Interviewer: What is the target, and where does the binder sit on it?

Designer: It is a YCII-related domain-containing protein from Actinomycetes, possibly just one domain. A nanobody meets it across two helical stretches and an adjoining loop. All structures and outcomes here are computed predictions, untested by experiment.

Interviewer: The target sequence is: MEFALLVFGQETDWDRMTPQEREERFTANRAYGRAMTEAGVRIVYGARLARPACAEHEERAGEGVREVGGLWIIDVPSEEEALSWARAMPLSDSGRVEVRRCDGPPRDRESARPPA

The starting nanobody is: EVQLVESGGGLVQPGGSLRLSCAASGRFFRLYSMAWFRQAPGQEREFVAGITGIGGKTLYADSVRGRFTNSRDNSKNTLYLQMNSLRAEDTAVYYCAAVNRGGLKIPTGPSDFAYWGQGTLVTVSS

Predicted complex (target, then binder):
């Protein structure tokens, strides 16, 4: 089963990081990914997400609003397994992760729209 | 899930050395921050030394800085505490502890740790 691990962090936290702090975050994410693959977990996709391009997010970020800043899609046998991996994720104090099962379209639906 | 078993405690003279080991189980060991705590009779558990899972960064209580070295060997799933220049006030039961989530930072409060070993007694006596 495929699960999305949605990583939440405030956009302003990333903007205030030094290059060294950002590199430490990337190193932690790579080590997390290696731990999953060594455990036999198939990583369907993983990425850090850039700040939203919308002006609405800039206003909300100034108010301390938390936005999705990262994503993993993993293939594991159960929701319990997905939650275990989410709990093990190397997060900052302000970081949170949400686990969502990926619902596919019905078998006879057209595939999802191609990216723009 | 993490299971922790300490070893290496014993009786030692002041100025002596001991090396404590904490055997850990579980596939998340290398992602968890871990720490050593100690508890003397009649006192609360006290943070001694911590180490991150990723990057191997360490943090020491002021009372042990320069005398104790915390390290981990992920290939053996083992946390170590090398204790040198031991003093009578280091006498305590030493506990290995791990958080129940990944993190970039070492907490120092006992309530932040979910997994604990049974402890190993260190006695420093002339």
């Amino acid at each position: 089963m495929e699960f999305a691990l949605l990583v939440f962090g405030q956009e302003t936290d990333w903007d205030r990081m030094t290059p060294q702090e950002r590199e430490e975050r990337f190193t932690a994410n790579r080590a997390y990914g290696r731990a999953m693959t060594e455990a036999g977990v198939r990583i369907v996709y993983g990425a850090r997400l850039a700040r939203p391009a919308c002006a609405e997010h800039e206003e909300r970020a100034g108010e301390g609003v938390r936005e999705v800043g990262g994503l993993w899609i993993i293939d594991v046998p159960s929701e319990e397994e997905a939650l275990s991996w989410a709990r093990a994720m190397p997060l900052s104090d302000s970081g949170r992760v949400e686990v969502r099962r990926c619902d596919g379209p019905p078998r006879d639906r057209e595939s999802a729209r191609p990216p723009a | 899930e993490v299971q922790l078993v300490e070893s290496g405690g014993g009786l030692v003279q002041p100025g002596g050395s001991l090396r404590l080991s904490c055997a850990a189980s579980g596939r998340f060991f290398r992602l968890y921050s871990m720490a050593w705590f100690r508890q003397a009779p009649g006192q609360e558990r006290e943070f001694v030394a911590g180490i991150t899972g990723i990057g191997g960064k360490t943090l020491y209580a002021d009372s042990v800085r320069g005398r104790f070295t915390n390290s981990r060997d992920n290939s053996k799933n083992t946390l170590y505490l090398q204790m040198n220049s031991l003093r009578a006030e280091d006498t305590a039961v030493y506990y290995c502890a791990a958080v129940n989530r990944g993190g970039l930072k070492i907490p120092t409060g006992p309530s932040d740790f979910a997994y604990w070993g049974q402890g190993t007694l260190v006695t420093v006596s002339s």

Numbering runs sequentially along each chain, without an antibody scheme. What's the verdict on the first design, with R27D in the binder's CDR1 and I54D in CDR2?

Designer: Unfavourable, with much weaker predicted binding, so the start remains the running best. The binder's R27 forms a salt bridge with target E81, and I54 rests against target A28, A31 and P90. With aspartates there, no reliable pose emerges. One would face a like charge and the other a nonpolar patch, so either could be responsible.

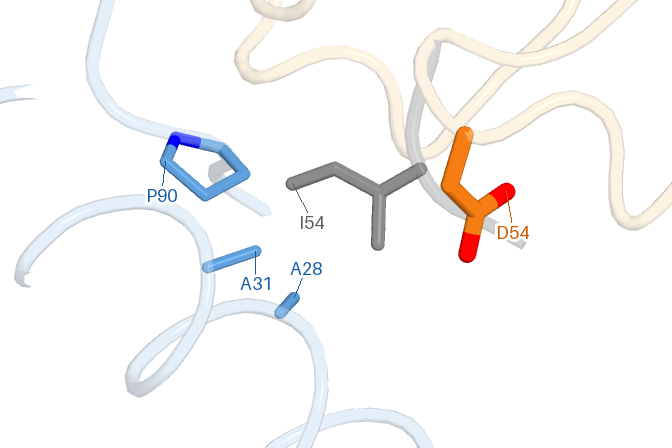
I54D overlaid on the earlier pose near target A28, A31 and P90, with the old side chain gray, the new one orange and target residues blue. Here and below, any dashes link polar atoms that lie close in one sampled model; the description keeps to bonds found in a majority of the models.

Interviewer: Is binding lost with R30W in CDR1 and G102W in CDR3?

Designer: Yes, predicted binding declines steeply. Binder R30 touches target A35 and pairs with E38, while the backbone of binder G102 hydrogen bonds to that of target R87. The double tryptophan design cannot be placed with confidence. Crowding where the backbones meet is plausible, though the two changes aren't separated.

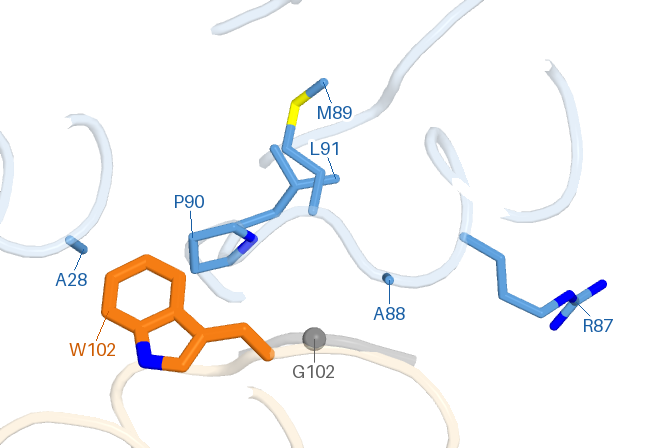
G102W overlaid on the earlier pose near target R87, A88, M89 and P90.

Interviewer: Does binding survive R27I intact?

Designer: No, it is predicted to weaken greatly. Isoleucine cannot make the salt bridge to target E81, and the complex has no dependable pose. Since this change comes alone, it suggests that the long, positive side chain is an important anchor.

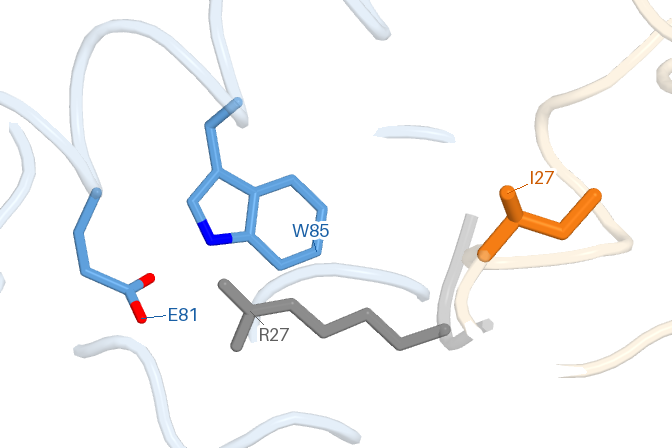
R27I overlaid on the earlier pose near target E81 and W85.

Interviewer: Are F28N in CDR1 and N100L in CDR3 likely to strengthen binding?

Designer: Yes, predicted binding improves, and this becomes the running best. Binder F28 lies against target S84, W85 and A88, whereas N28 only grazes E81 and S84. Meanwhile, position 100 goes from brushing target R87 to packing against S84 and R87. Other contacts shift too, with binder L31 reaching S84 and Y32 leaving A88. Leucine may compensate for the lost ring, but neither change can take sole credit.

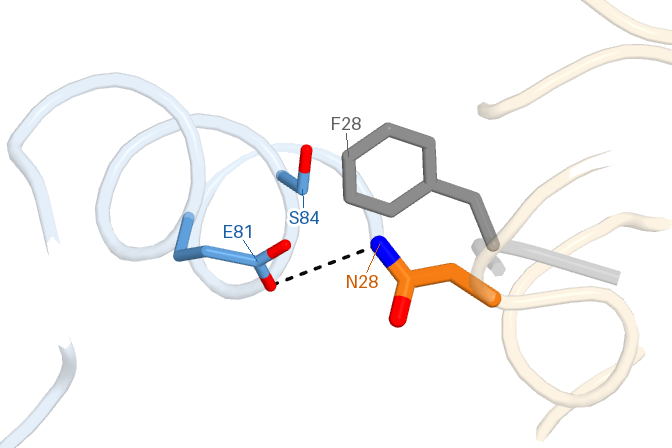
F28N near target E81 and S84, with the old binder overlaid on the new pose.

Interviewer: What's the verdict on G102I?

Designer: Unfavourable, with far weaker computed binding. The glycine's backbone hydrogen bond to target R87 gives way to an uncertain pose. Isoleucine has the same backbone groups, so I infer that the trouble is its bulk or reduced flexibility. That would fit the tryptophan result too.

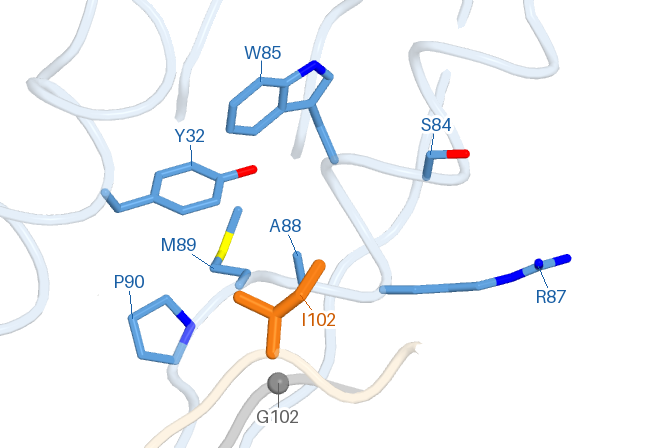
G102I overlaid on the earlier pose near target R87, A88, M89 and P90.

Interviewer: Is binding lost with L104I and K105G, both in CDR3?

Designer: Yes, predicted binding declines. Binder L104 nestles against target P90, L91 and S92 and forms a backbone hydrogen bond with L91. Isoleucine, which branches closer to the backbone, keeps that bond but loses the packing. G105 also gives up the lysine's salt bridge to target D93, and either loss could matter.

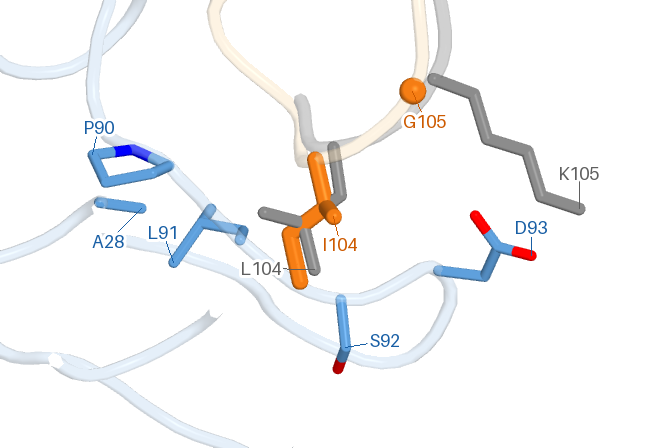
L104I and K105G near target P90, L91, S92 and D93.

Interviewer: Does binding survive R30Y intact?

Designer: Yes, predicted binding is about the same, and the running best stays as it is. The salt bridge to target E38 disappears, while the tyrosine settles against target A39 and W85. Packing may offset the lost charge pair, or that pair may contribute little.

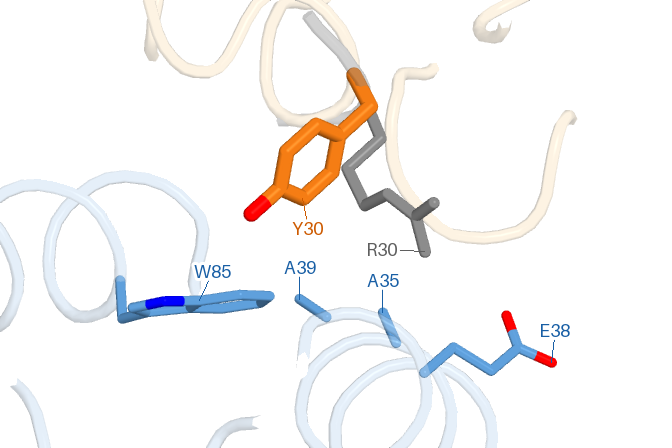
R30Y near target A35, E38, A39 and W85.

Interviewer: Are L100T and G102D likely to strengthen binding?

Designer: No, they are expected to weaken it severely. The originals supply packing on target S84 and R87 and the backbone bond to R87, and this design yields no trustworthy pose. Aspartate might seem a good partner for that arginine, but it also adds a side chain where the backbones approach closely. The shorter threonine could contribute as well.

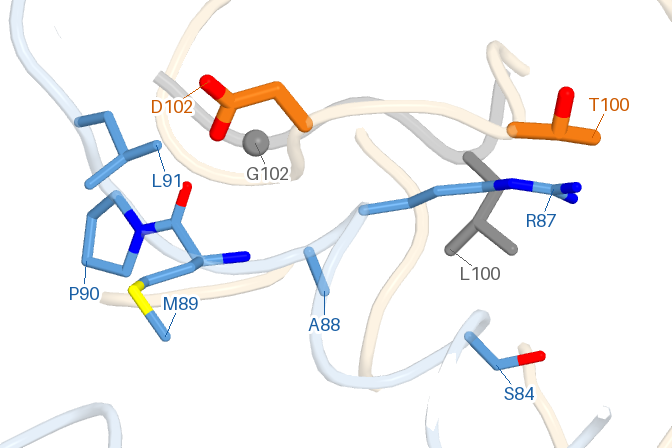
L100T and G102D overlaid on the earlier pose near target S84, R87 and A88.

Interviewer: What's the verdict on I54L with L100A?

Designer: Unfavourable, with weaker modelled binding. Binder I54 contacts target A31, Y32, A35 and A88, while leucine shifts to A28, A31 and P90. Alanine at 100 hardly reaches target R87, and binder L31 loses S84. CDR1 gains some contacts, but they apparently don't make up for the thinner packing around S84 or the shift at 54.

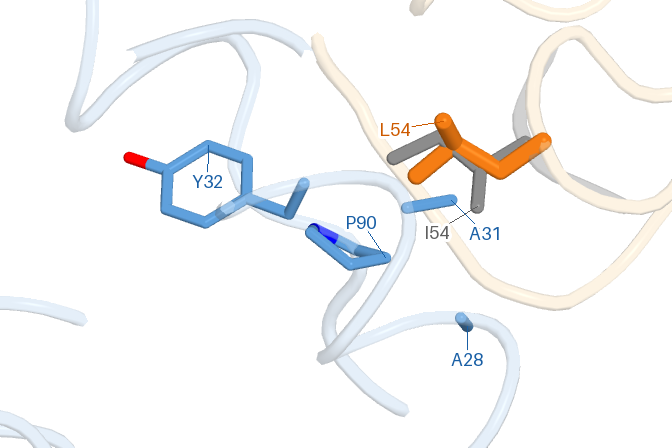
I54L near target A28, A31, Y32 and P90, with the old binder overlaid on the new pose.

Interviewer: Is binding lost with S33D in CDR1 and G103R in CDR3?

Designer: No, predicted binding increases, and both changes join the running best. Binder G103 only skims target M89, P90 and L91, whereas arginine reaches out to hydrogen bond with the backbone of target G95. Binder L100 also gains A88, and I54 trades A35 and A88 for P90. Position 33 makes no lasting contact either way. The arginine offers the more visible explanation, but an indirect effect of D33 remains possible.

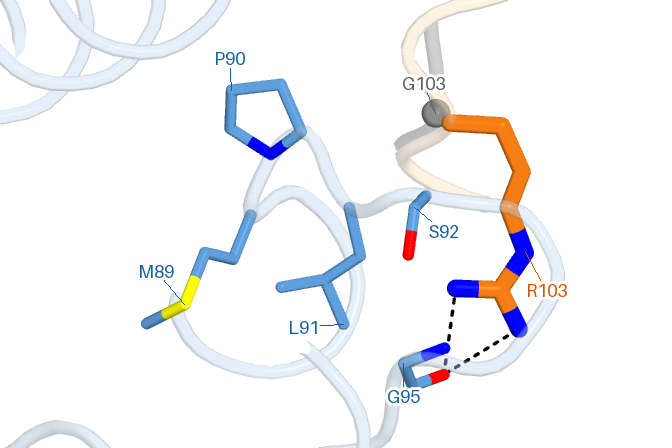
G103R near target M89, P90, L91, S92 and G95.

Interviewer: Does binding survive T52Q, in CDR2, intact?

Designer: Yes, and it is predicted to improve, making this the running best. Neither threonine nor glutamine holds a steady contact with the target, so the contacts don't explain the gain.

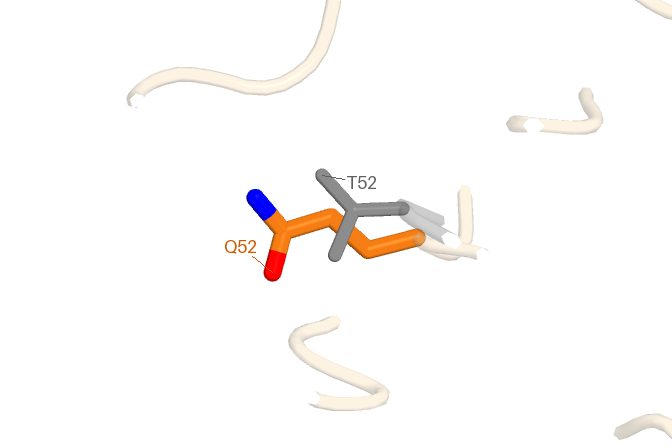
T52Q, with no target residue close enough to be drawn.

Interviewer: Are L31W in CDR1 and R103D likely to strengthen binding?

Designer: No, predicted binding is far weaker. In the running best, binder L31 sits against target S84, W85 and A88, and R103 now forms a salt bridge with target D93. The changed design adopts a different pose. W31 lies against target R25, A28, P90 and L91 and hydrogen bonds to the L91 backbone, while D103 just brushes R34. An oversized ring or repulsion from D93 could drive that move.

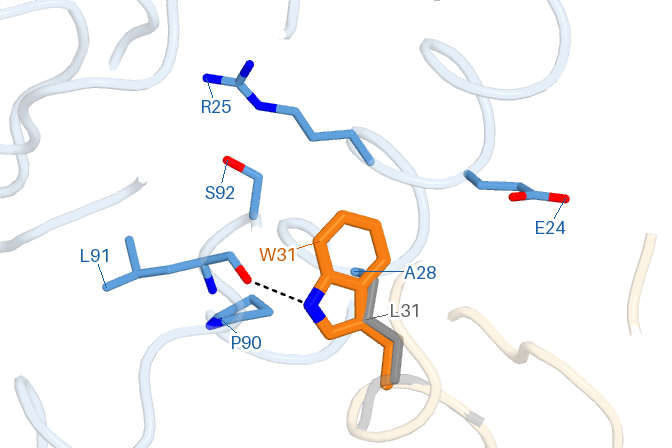
L31W near target R25, A28, P90 and L91, with the old binder overlaid on the new pose.

Interviewer: What's the verdict on R27K with R103K?

Designer: Unfavourable, with a large drop in computed binding. Binder R27 bridges to both target E80 and E81, but lysine only grazes E81. K103 likewise skims the target loop from M89 to D93 without a salt bridge. Both charges are retained, so arginine's longer reach and broader hydrogen bonding group probably matter at one or both positions.

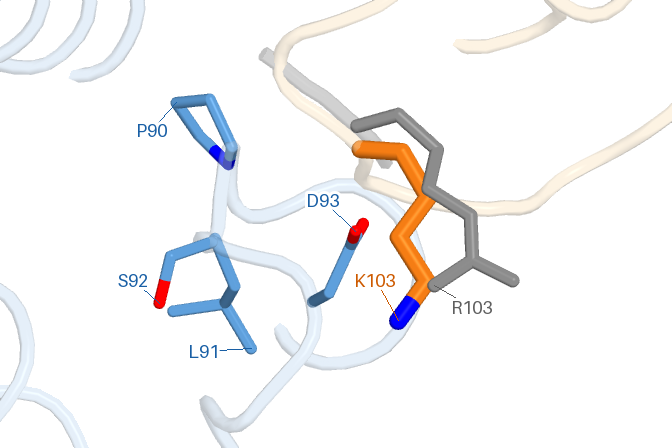
R103K near target P90, L91, S92 and D93.

Interviewer: Is binding lost with R30I and L100Q?

Designer: Yes, predicted binding falls sharply. Binder R30 now rests on target A39, whereas isoleucine scarcely reaches A35. Glutamine at 100 replaces leucine's packing on target S84, R87 and A88 with a hydrogen bond to the S84 backbone. Binder N28 also loses its own hydrogen bond to S84. The new polar contact seems a poor exchange, though I30 may share the blame.

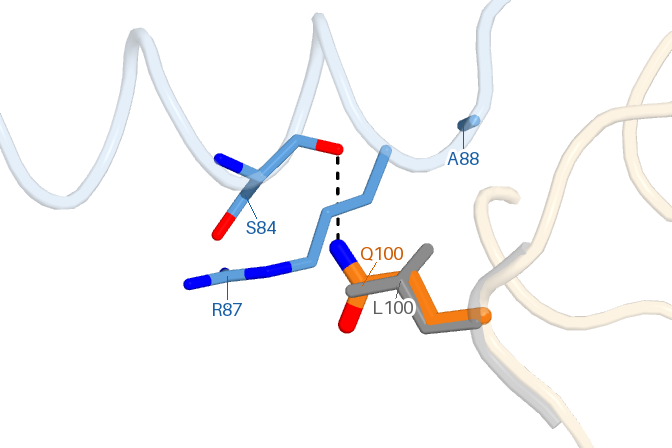
L100Q near target S84, R87 and A88, in the design with R30I.

Interviewer: Does binding survive R30W with L100Q intact?

Designer: No, the prediction is again much weaker. W30 leaves target A39 and makes only slight contact with W85. Q100 hydrogen bonds to target S84 but lacks leucine's packing, and extra contacts from binder I54 to A35 and A88 don't rescue it. The shared glutamine is a natural suspect, although both designs also alter position 30.

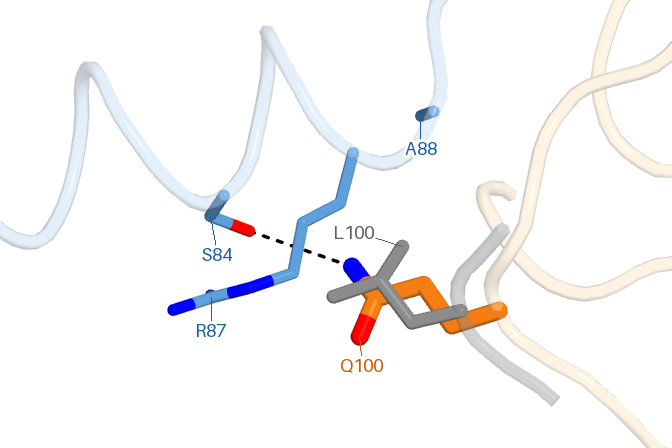
L100Q near target S84, R87 and A88, in the design with R30W.

Interviewer: Are I54M and L104F likely to strengthen binding?

Designer: No, they are predicted to weaken it greatly. Binder I54 fits against target A31 and Y32, and L104 against R25, P90, L91 and S92, with its backbone bond to L91. With the replacements, no convincing pose appears. Both are still hydrophobic, so shape probably matters at one or both sites.

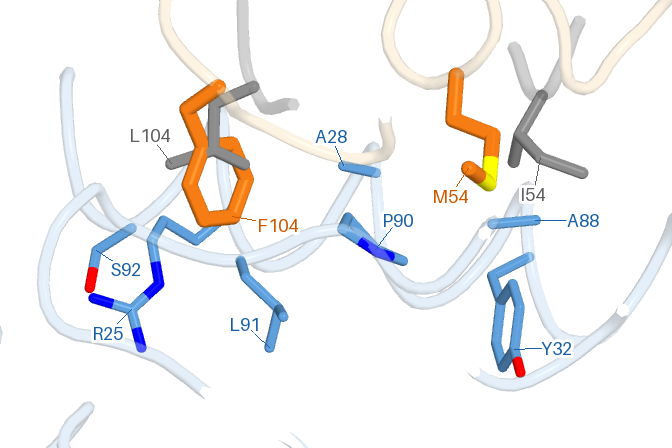
I54M and L104F overlaid on the earlier pose near target R25, Y32, P90 and L91.

Interviewer: Which design is best overall?

Designer: The one carrying F28N, S33D, T52Q, N100L and G103R. Its predicted binding is far better than the start's, and its interface is modelled with confidence.

Its sequence is: EVQLVESGGGLVQPGGSLRLSCAASGRNFRLYDMAWFRQAPGQEREFVAGIQGIGGKTLYADSVRGRFTNSRDNSKNTLYLQMNSLRAEDTAVYYCAAVLRGRLKIPTGPSDFAYWGQGTLVTVSS

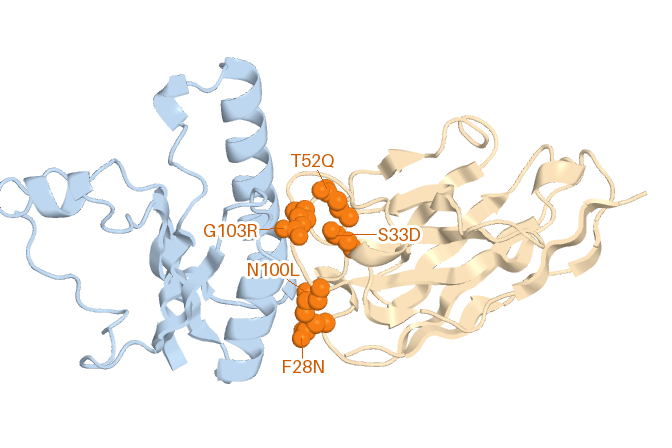
The whole final complex, with the target pale blue, the binder pale orange and side chains that differ from the start as orange spheres.

Interviewer: What does this target want from a binder?

Designer: The predictions favor nonpolar packing flanked by arginines. Binder R27 pairs with target E80 and E81, and R103 with D93. Between them, L31 and L100 cover the target helix around S84 and A88, with N28 hydrogen bonding to S84. Binder I54 meets target A31 and Y32, and L104 fits the loop from P90 to S92. G102 and L104 add backbone bonds to target R87 and L91. Position 30 accepts arginine or tyrosine, and Q52 is favored for reasons the contacts don't reveal.

The clearest things to avoid are removing the arginine at 27 and adding a side chain at 102. The predictions also disfavor lysines replacing both flanking arginines, small or polar residues at 100, and reshaping the hydrophobic side chains at 31, 54 and 104, though that evidence comes from paired changes.